Tuning a minibinder against a Treponema transcriptional regulator

The target was a transcriptional regulator from Treponema that contains an XRE-family helix-turn-helix domain. The site was a largely helical surface, with a hydrophobic patch bordered by charged side chains, and the binder was a helical miniprotein of 72 residues.

Target sequence: MEETMGDRIARLMKAKNLSQKEFAQAIESTEASVSRYLSNAREPGAKVLVKIANVLGVTVDEIVGKEDESDFSAEFPRIKLLLARNSKIITNEQKKEIINALLTDSTEDSGETF

Starting binder sequence: PEEEAEERTMVNGLLFFLEVIRLAQQGVSRNEIDALAEERVEREPNRHLARRFLRFLVRRIFRRGARRAAQQ

Predicted starting complex, target first:
């Protein structure tokens, strides 16, 4: 069976020697809620995930599944197509802003001065 | 139908990306933006795609900011 979010949280709690009671107090929750998170009976909401990440000394990415390190740069032609196909929802100004934010990371770094 | 669901998820992610850009410019913390991204994921039928795409988009913004700060 694949490791669930609850399994990851439980594993990280053990690594930090935190009981469910101590963990509940640290994330400002209840032991009942923590028990449900660990059994996957309830998924933590976004604000609780941030507290869990902070207490365990990890990122939200590590809790939700960081092994899936997606690089969508290979999907860029598809993103351009989606922008073109949804022009009624996304204005030309917004498209430029999106494309600039997606593309300039590498070029801005190398092209700051020449 | 899967392709249409993926398209909707990605379009919604791109609209959220505009919000992330604005929030980052206003100085909103990475943790707060991460929380907003997860709220968005909870609303999407394809949570795995939504999470992967939104995490990628947020990382892109904060990688740029971190690089600029380090280079000053």
């Amino acid at each position: 069976m694949e490791e669930t979010m609850g399994d990851r949280i439980a594993r990280l709690m053990k690594a930090k020697n935190l009981s469910q009671k101590e963990f509940a107090q640290a994330i400002e929750s209840t032991e009942a809620s923590v028990s449900r998170y660990l059994s996957n009976a309830r998924e933590p909401g976004a604000k609780v995930l941030v507290k869990i990440a902070n207490v365990l000394g990890v990122t939200v990415d590590e809790i939700v599944g960081k092994e899936d390190e997606s690089d969508f740069s290979a999907e860029f032609p598809r993103i351009k197509l989606l922008l073109a196909r949804n022009s009624k929802i996304i204005t030309n100004e917004q498209k430029k802003e999106i494309i600039n934010a997606l593309l300039t990371d590498s070029t801005e770094d190398s092209g700051e001065t020449f | 139908p899967e392709e249409e669901a993926e398209e909707r998820t990605m379009v919604n992610g791109l609209l959220f990306f505009l919000e992330v850009i604005r929030l980052a410019q206003q100085g909103v913390s990475r943790n707060e933006i991460d929380a907003l991204a997860e709220e968005r994921v909870e609303r999407e039928p394809n949570r795995h795609l939504a999470r992967r795409f939104l995490r990628f988009l947020v990382r892109r913004i904060f990688r740029r900011g971190a690089r600029r700060a380090a280079q000053q």

All structures and effects on binding described here were computed, and none was tested by experiment. Each variant was made from the working design, meaning the best binder up to that point, and compared with it.

R64K changed the binder's Arg64, in helix 3, which rested against the target's Asp105. Carrying this substitution, the modeled complex appeared about as stable as the starting one. The lysine lay against the target's Thr104 instead, suggesting that one long, positive side chain served about as well as the other. The start remained the working design.

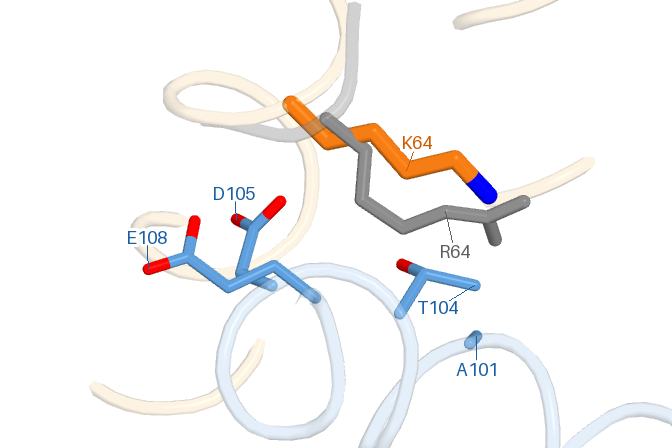
R64K, with the old side chain in gray, the new one in orange, and the target's Ala101, Thr104, Asp105 and Glu108 in blue. Dashes in these pictures mark polar contacts in a single prediction; some don't hold up in repeat predictions, and the text doesn't count them.

V11Y enlarged a helix 1 valine that touched the target's Asn86. With it introduced, the predicted affinity fell. The tyrosine kept that contact and also reached the target's Ile89 and Ile90, so the ring may have been too bulky to sit comfortably against this loop. Valine stayed.

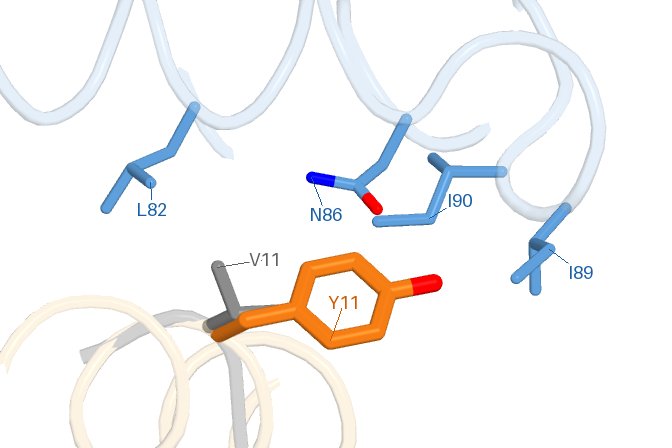
V11Y beside the target's Leu82, Asn86, Ile89 and Ile90.

E6F replaced a helix 1 glutamate that formed a salt bridge with the target's Arg78. Following this change, the binder was expected to bind about as tightly as the working design. The phenylalanine leaned on the same arginine, perhaps making up in packing what was lost in charge pairing. Like any tie, it was not carried forward.

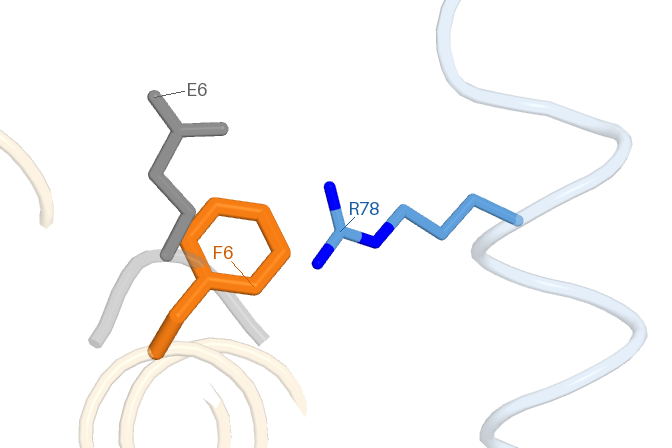
E6F beside the target's Arg78.

E6D shortened that glutamate while keeping the charge that paired with the target's Arg78. It yielded a binder predicted to grip about as firmly. The aspartate only grazed the arginine, which again suggested that this salt bridge was worth little.

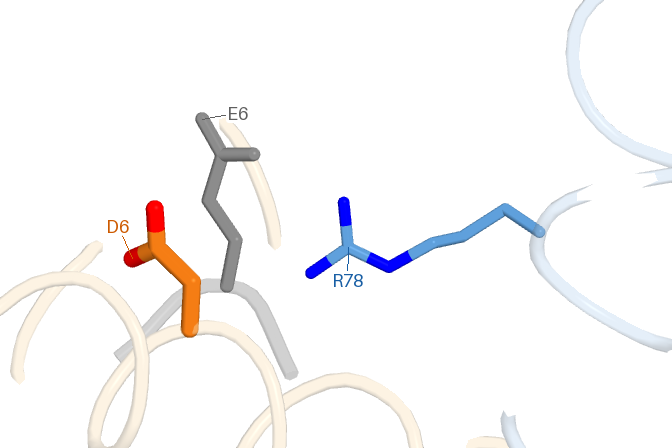
E6D with the target's Arg78.

L49Y put a ring in place of a helix 3 leucine lying against the target's Phe72. It left predicted binding essentially unchanged. The tyrosine met the same phenylalanine, so either side chain seemed able to cover it.

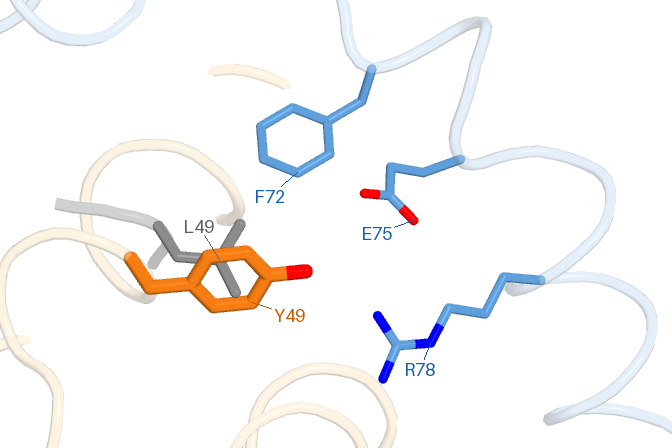
L49Y near the target's Phe72, Glu75 and Arg78.

R30P replaced a helix 2 arginine that just brushed the target's Asp61. The modeled complex appeared about as stable as before. Proline made no lasting contact with the target, but there had probably been little to lose.

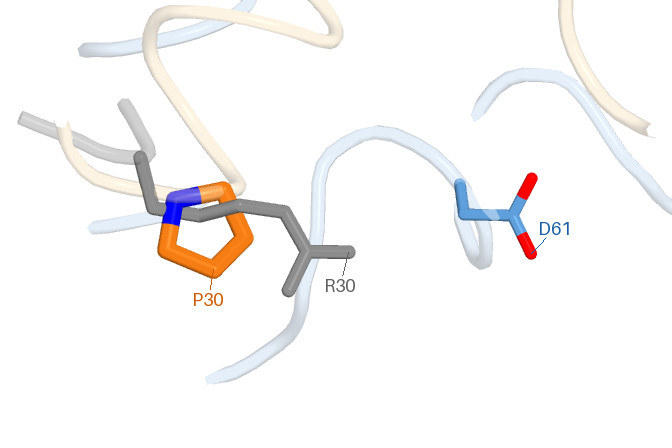
R30P near the target's Asp61.

F56Y added a hydroxyl to a helix 3 ring that sat against the target's Phe72. The computed affinity held steady. Tyrosine preserved the contact between the rings, and its hydroxyl apparently added nothing useful.

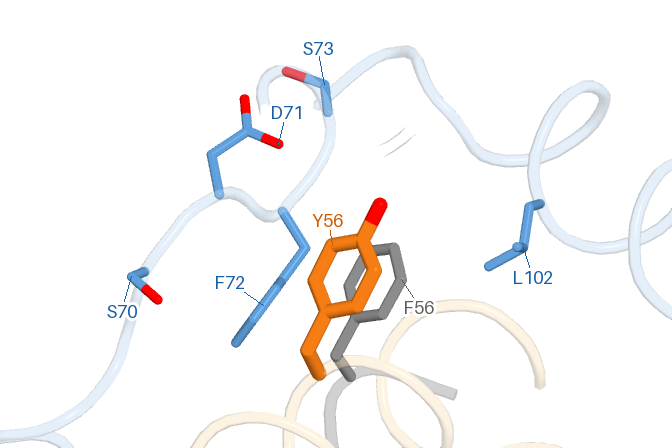
F56Y among the target's Ser70, Asp71, Phe72, Ser73 and Leu102.

E3Q removed the charge from a helix 1 glutamate at the fringe of the target's Arg78. Afterward, the binder was expected to bind about as tightly. Glutamine made the same glancing contact, likely too slight for charge to matter.

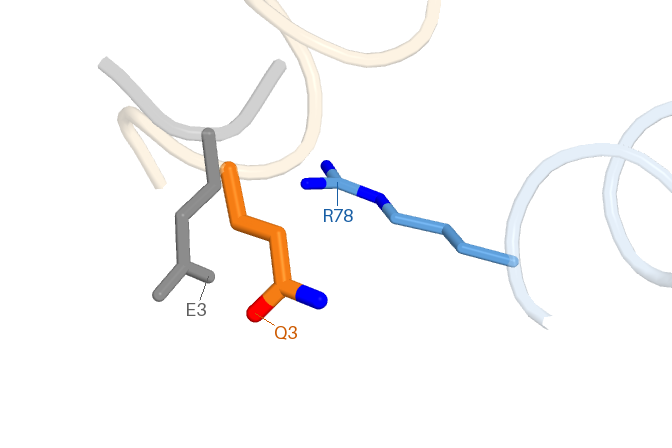
E3Q near the target's Arg78.

E7Y replaced a helix 1 glutamate that lay on the target's Leu82 and formed a salt bridge with its Arg85. The resulting binder was predicted to grip less firmly. Tyrosine kept the leucine contact but lost the salt bridge, suggesting that this charge pair mattered more than the one at the binder's Glu6. The glutamate stayed.

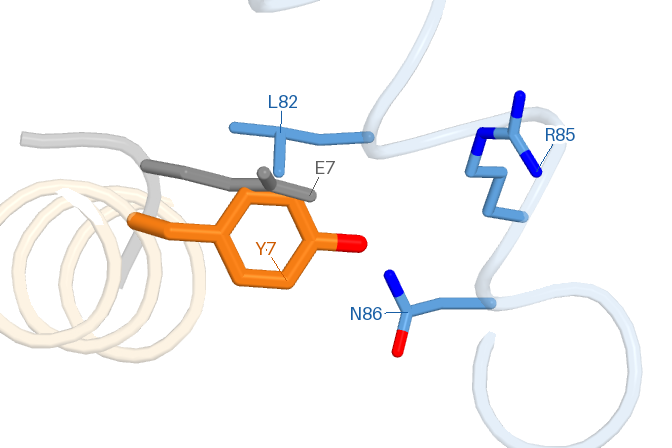
E7Y beside the target's Leu82, Arg85 and Asn86.

E3Y returned to the glutamate that skimmed the target's Arg78, this time with an aromatic ring. It left modeled binding about the same. The tyrosine found no steady partner, consistent with a position outside the interface proper.

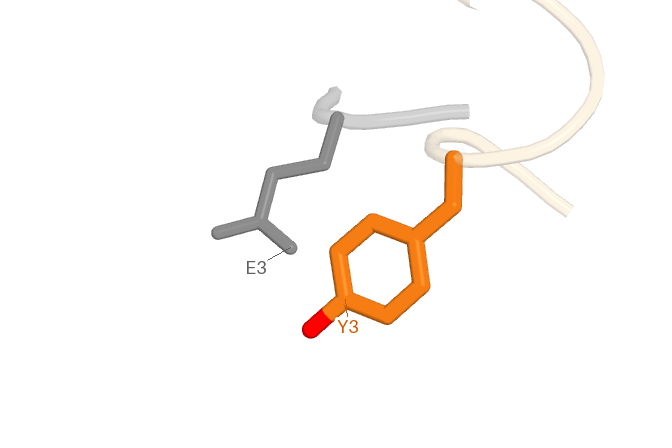
E3Y, with no target residue near enough to show.

G65A added a methyl group to a helix 3 glycine that had no regular contact with the target. Carrying it, the modeled complex appeared far more stable, and this variant became the working design. The alanine only brushed the target's Ala46, but the binder settled into a different pose. The binder's Glu7 gained a hydrogen bond to the target's Asn86, and its Arg22 a salt bridge to the target's Glu97. Its Leu14 moved from the target's Leu83 to Leu82, while its Glu6 lost the salt bridge to the target's Arg78.

So light a touch from the alanine seems too little to explain the gain. Alanine favors a helix much more than flexible glycine does, so it may have steadied helix 3 and helped it lie differently on the target.

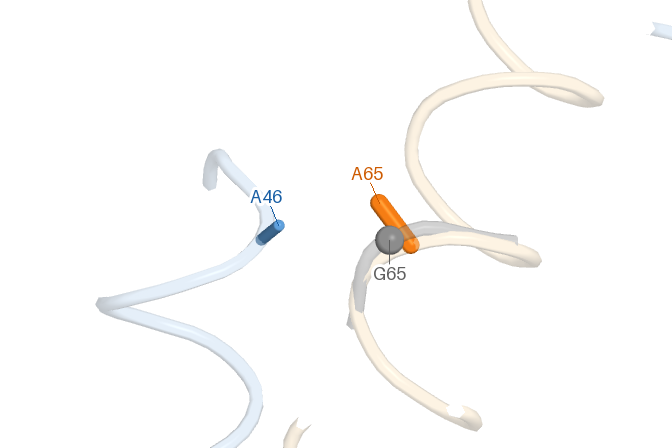
G65A near the target's Ala46, with the previous binder superimposed on the new pose.

L57I altered a helix 3 leucine that rested on the target's Leu102. With it introduced, the predicted affinity fell. Isoleucine has the same atoms but branches closer to the backbone, and it made no steady contact. Leucine's shape probably gave it the necessary reach, and it was kept.

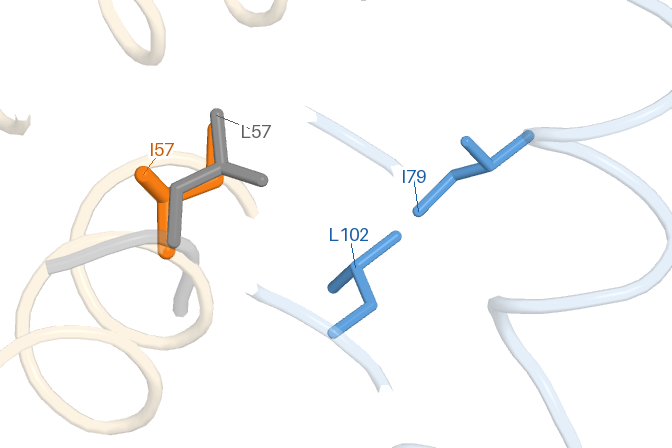
L57I near the target's Ile79 and Leu102.

A66E placed a charge in helix 3, where alanine nestled against the target's Ala46 and Leu49. Following this substitution, the binder was expected to bind far less tightly. The pose shifted and the glutamate was left without a partner. A larger, charged group was likely a poor match for this hydrophobic spot, where burial would have stripped it of water.

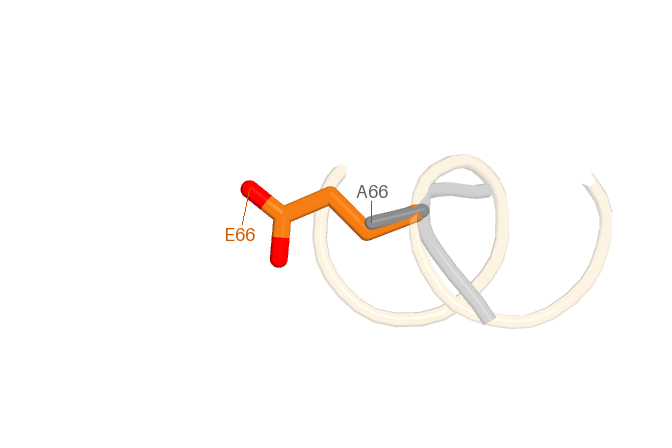
A66E, with the previous binder superimposed on the new pose.

A66V offered the same target residues, Ala46 and Leu49, a larger side chain that was still hydrophobic. It yielded a binder predicted to grip less firmly, though the loss was smaller than with glutamate. Valine kept both contacts and added the target's Val60, so contacts alone did not explain the result. Crowding or valine's weaker preference for helices may have been responsible. Alanine stayed.

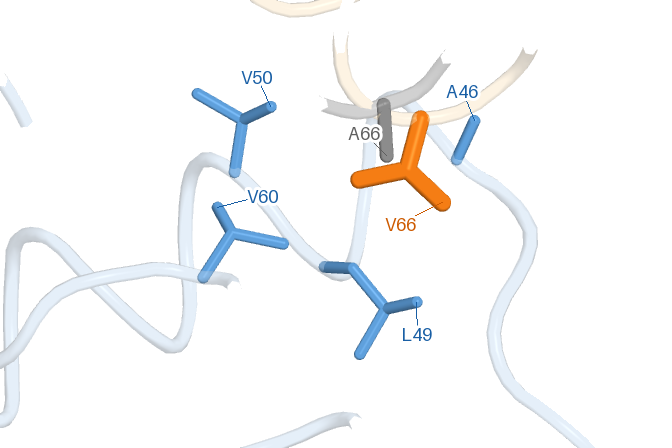
A66V among the target's Ala46, Leu49, Val50 and Val60.

F62E put an acid in place of a helix 3 phenylalanine that only grazed the target's Ala46. It greatly weakened predicted binding and was dropped. The glutamate had no lasting target contact, and the pose shifted, with the binder's Arg30 and Asn31 leaving the target's Gly45 and Arg42. The ring's faint contact did not account for so large a loss, and it may instead have supported the binder's own fold.

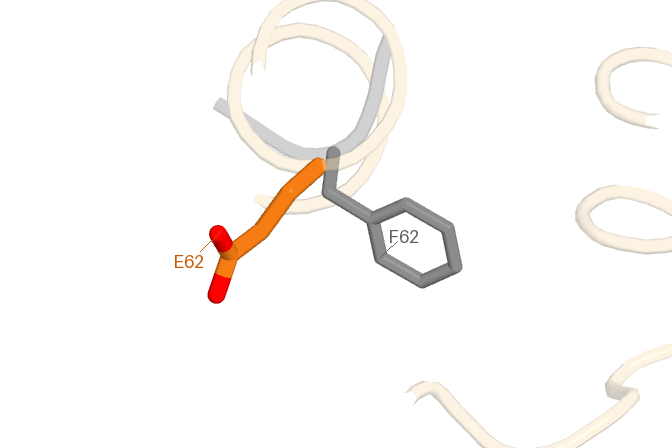
F62E, with the earlier binder overlaid on the new pose.

R67N replaced a helix 3 arginine that formed salt bridges with the target's Asp61 and Asp68. The modeled complex appeared far less stable. The short, neutral asparagine merely skimmed the target's Asp105, and the binder moved. The arginine, which was retained, had probably anchored this end of the helix to the acidic patch.

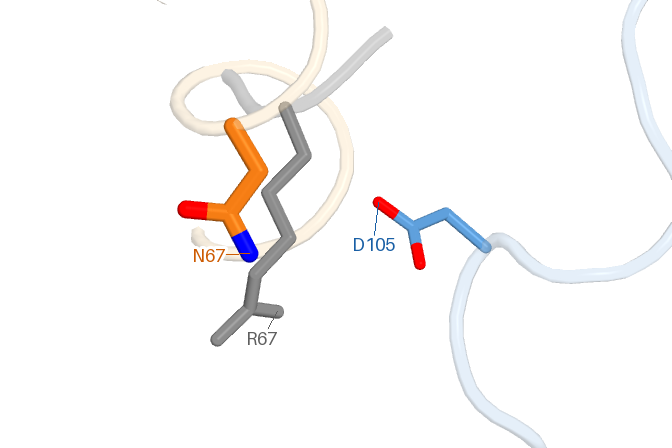
R67N near the target's Asp105, with the earlier binder overlaid on the new pose.

R64N revisited the binder's Arg64, which in the current pose lay along the target's Leu103, Thr104 and Asp105 and hydrogen bonded to the backbone of that leucine. With asparagine introduced, the predicted affinity rose sharply, and R64N/G65A became the working design. The asparagine formed hydrogen bonds to the target's backbone at Ala101, Leu102 and Leu103. Nearby, the binder's Ile61 came to rest on the target's Ala101, and its Arg68 bonded to the backbone of the target's Asn100.

A target helix ends here, and such ends expose backbone carbonyls. A short amide likely capped them at close range, in a way that the longer arginine and lysine could not, although lysine was tried only before the pose changed.

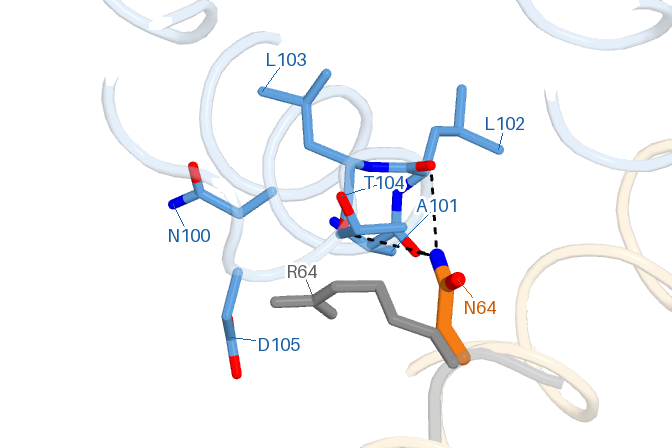
R64N beside the target's stretch from Asn100 to Asp105.

G13A replaced a helix 1 glycine that made no steady contact with the target. Following it, the binder was expected to bind about as tightly, so the working design stood. The alanine did not engage the target either. Swapping a helical glycine for alanine apparently helped only in the right setting.

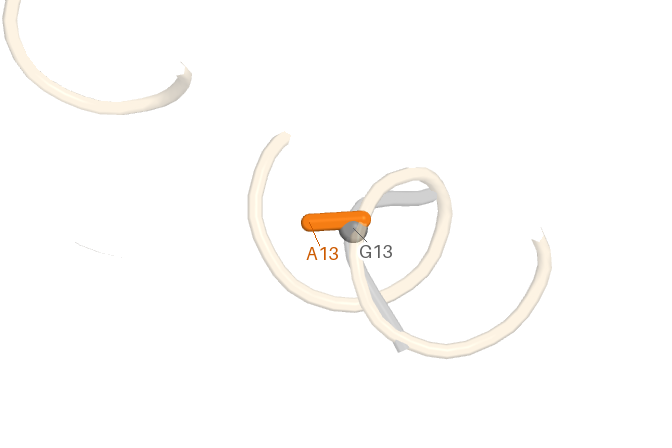
G13A, with no target residue near enough to show.

L57W put a much larger side chain where the helix 3 leucine met the target's Leu102. It yielded a binder predicted to grip far less firmly and was set aside. Tryptophan reached the target's Phe72, Glu75 and Ile79 as well as Leu102, but the binder's Phe56 lost the target's Ile79 and its Phe17 lost the target's Ala101. The ring probably displaced its neighbors. Taken with L57I, this suggested a space fitted to leucine in both size and shape.

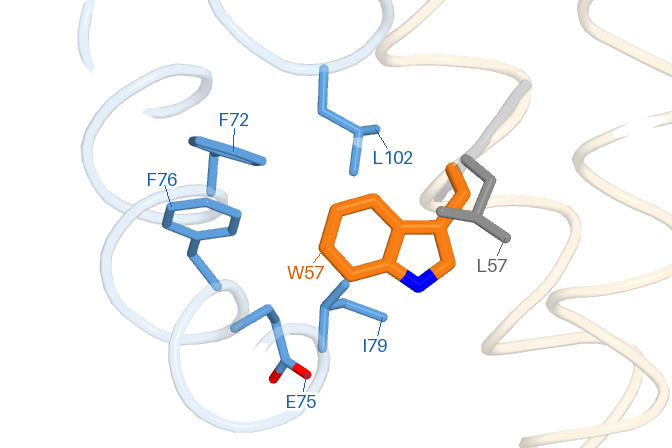
L57W among the target's Phe72, Glu75, Phe76, Ile79 and Leu102.

The best design overall was R64N/G65A, predicted to bind far better than the start, with a confidently modeled interface.

Final binder sequence: PEEEAEERTMVNGLLFFLEVIRLAQQGVSRNEIDALAEERVEREPNRHLARRFLRFLVRRIFRNAARRAAQQ

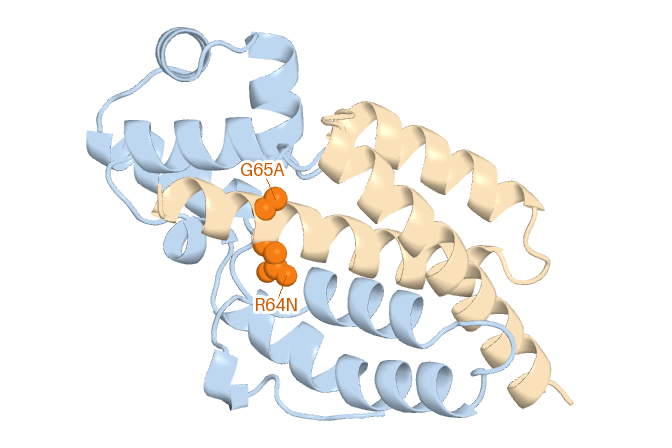
The final complex, with the target in pale blue, the binder in pale orange and the R64N/G65A side chains as orange spheres.

The predictions favored a binder that covered the target's hydrophobic patch, around Ile79, Leu82, Ile98 and Leu102, with nonpolar side chains. In the binder these included Met10, Leu14, Phe17 and Leu18 from helix 1, and Phe53, Phe56 and Leu57 from helix 3. Around that core, they favored a glutamate at binder position 7 facing the target's Arg85, an arginine at 67 facing its Asp61 and Asp68, and an asparagine at 64 to meet its exposed backbone. Helix 3 also did best with alanines at 65 and 66 and with phenylalanine kept at 62.

Binder positions 3, 6, 13, 30, 49 and 56 tolerated the substitutions tried. The predictions argued against a bulky ring at 11 or 57, branching close to the backbone at 57 or 66, an acid at 62 or 66, and giving up the charge at 7 or 67. On this target, touching more residues was a poor guide to predicted binding, and both gains came from small side chains that seemed to suit their places.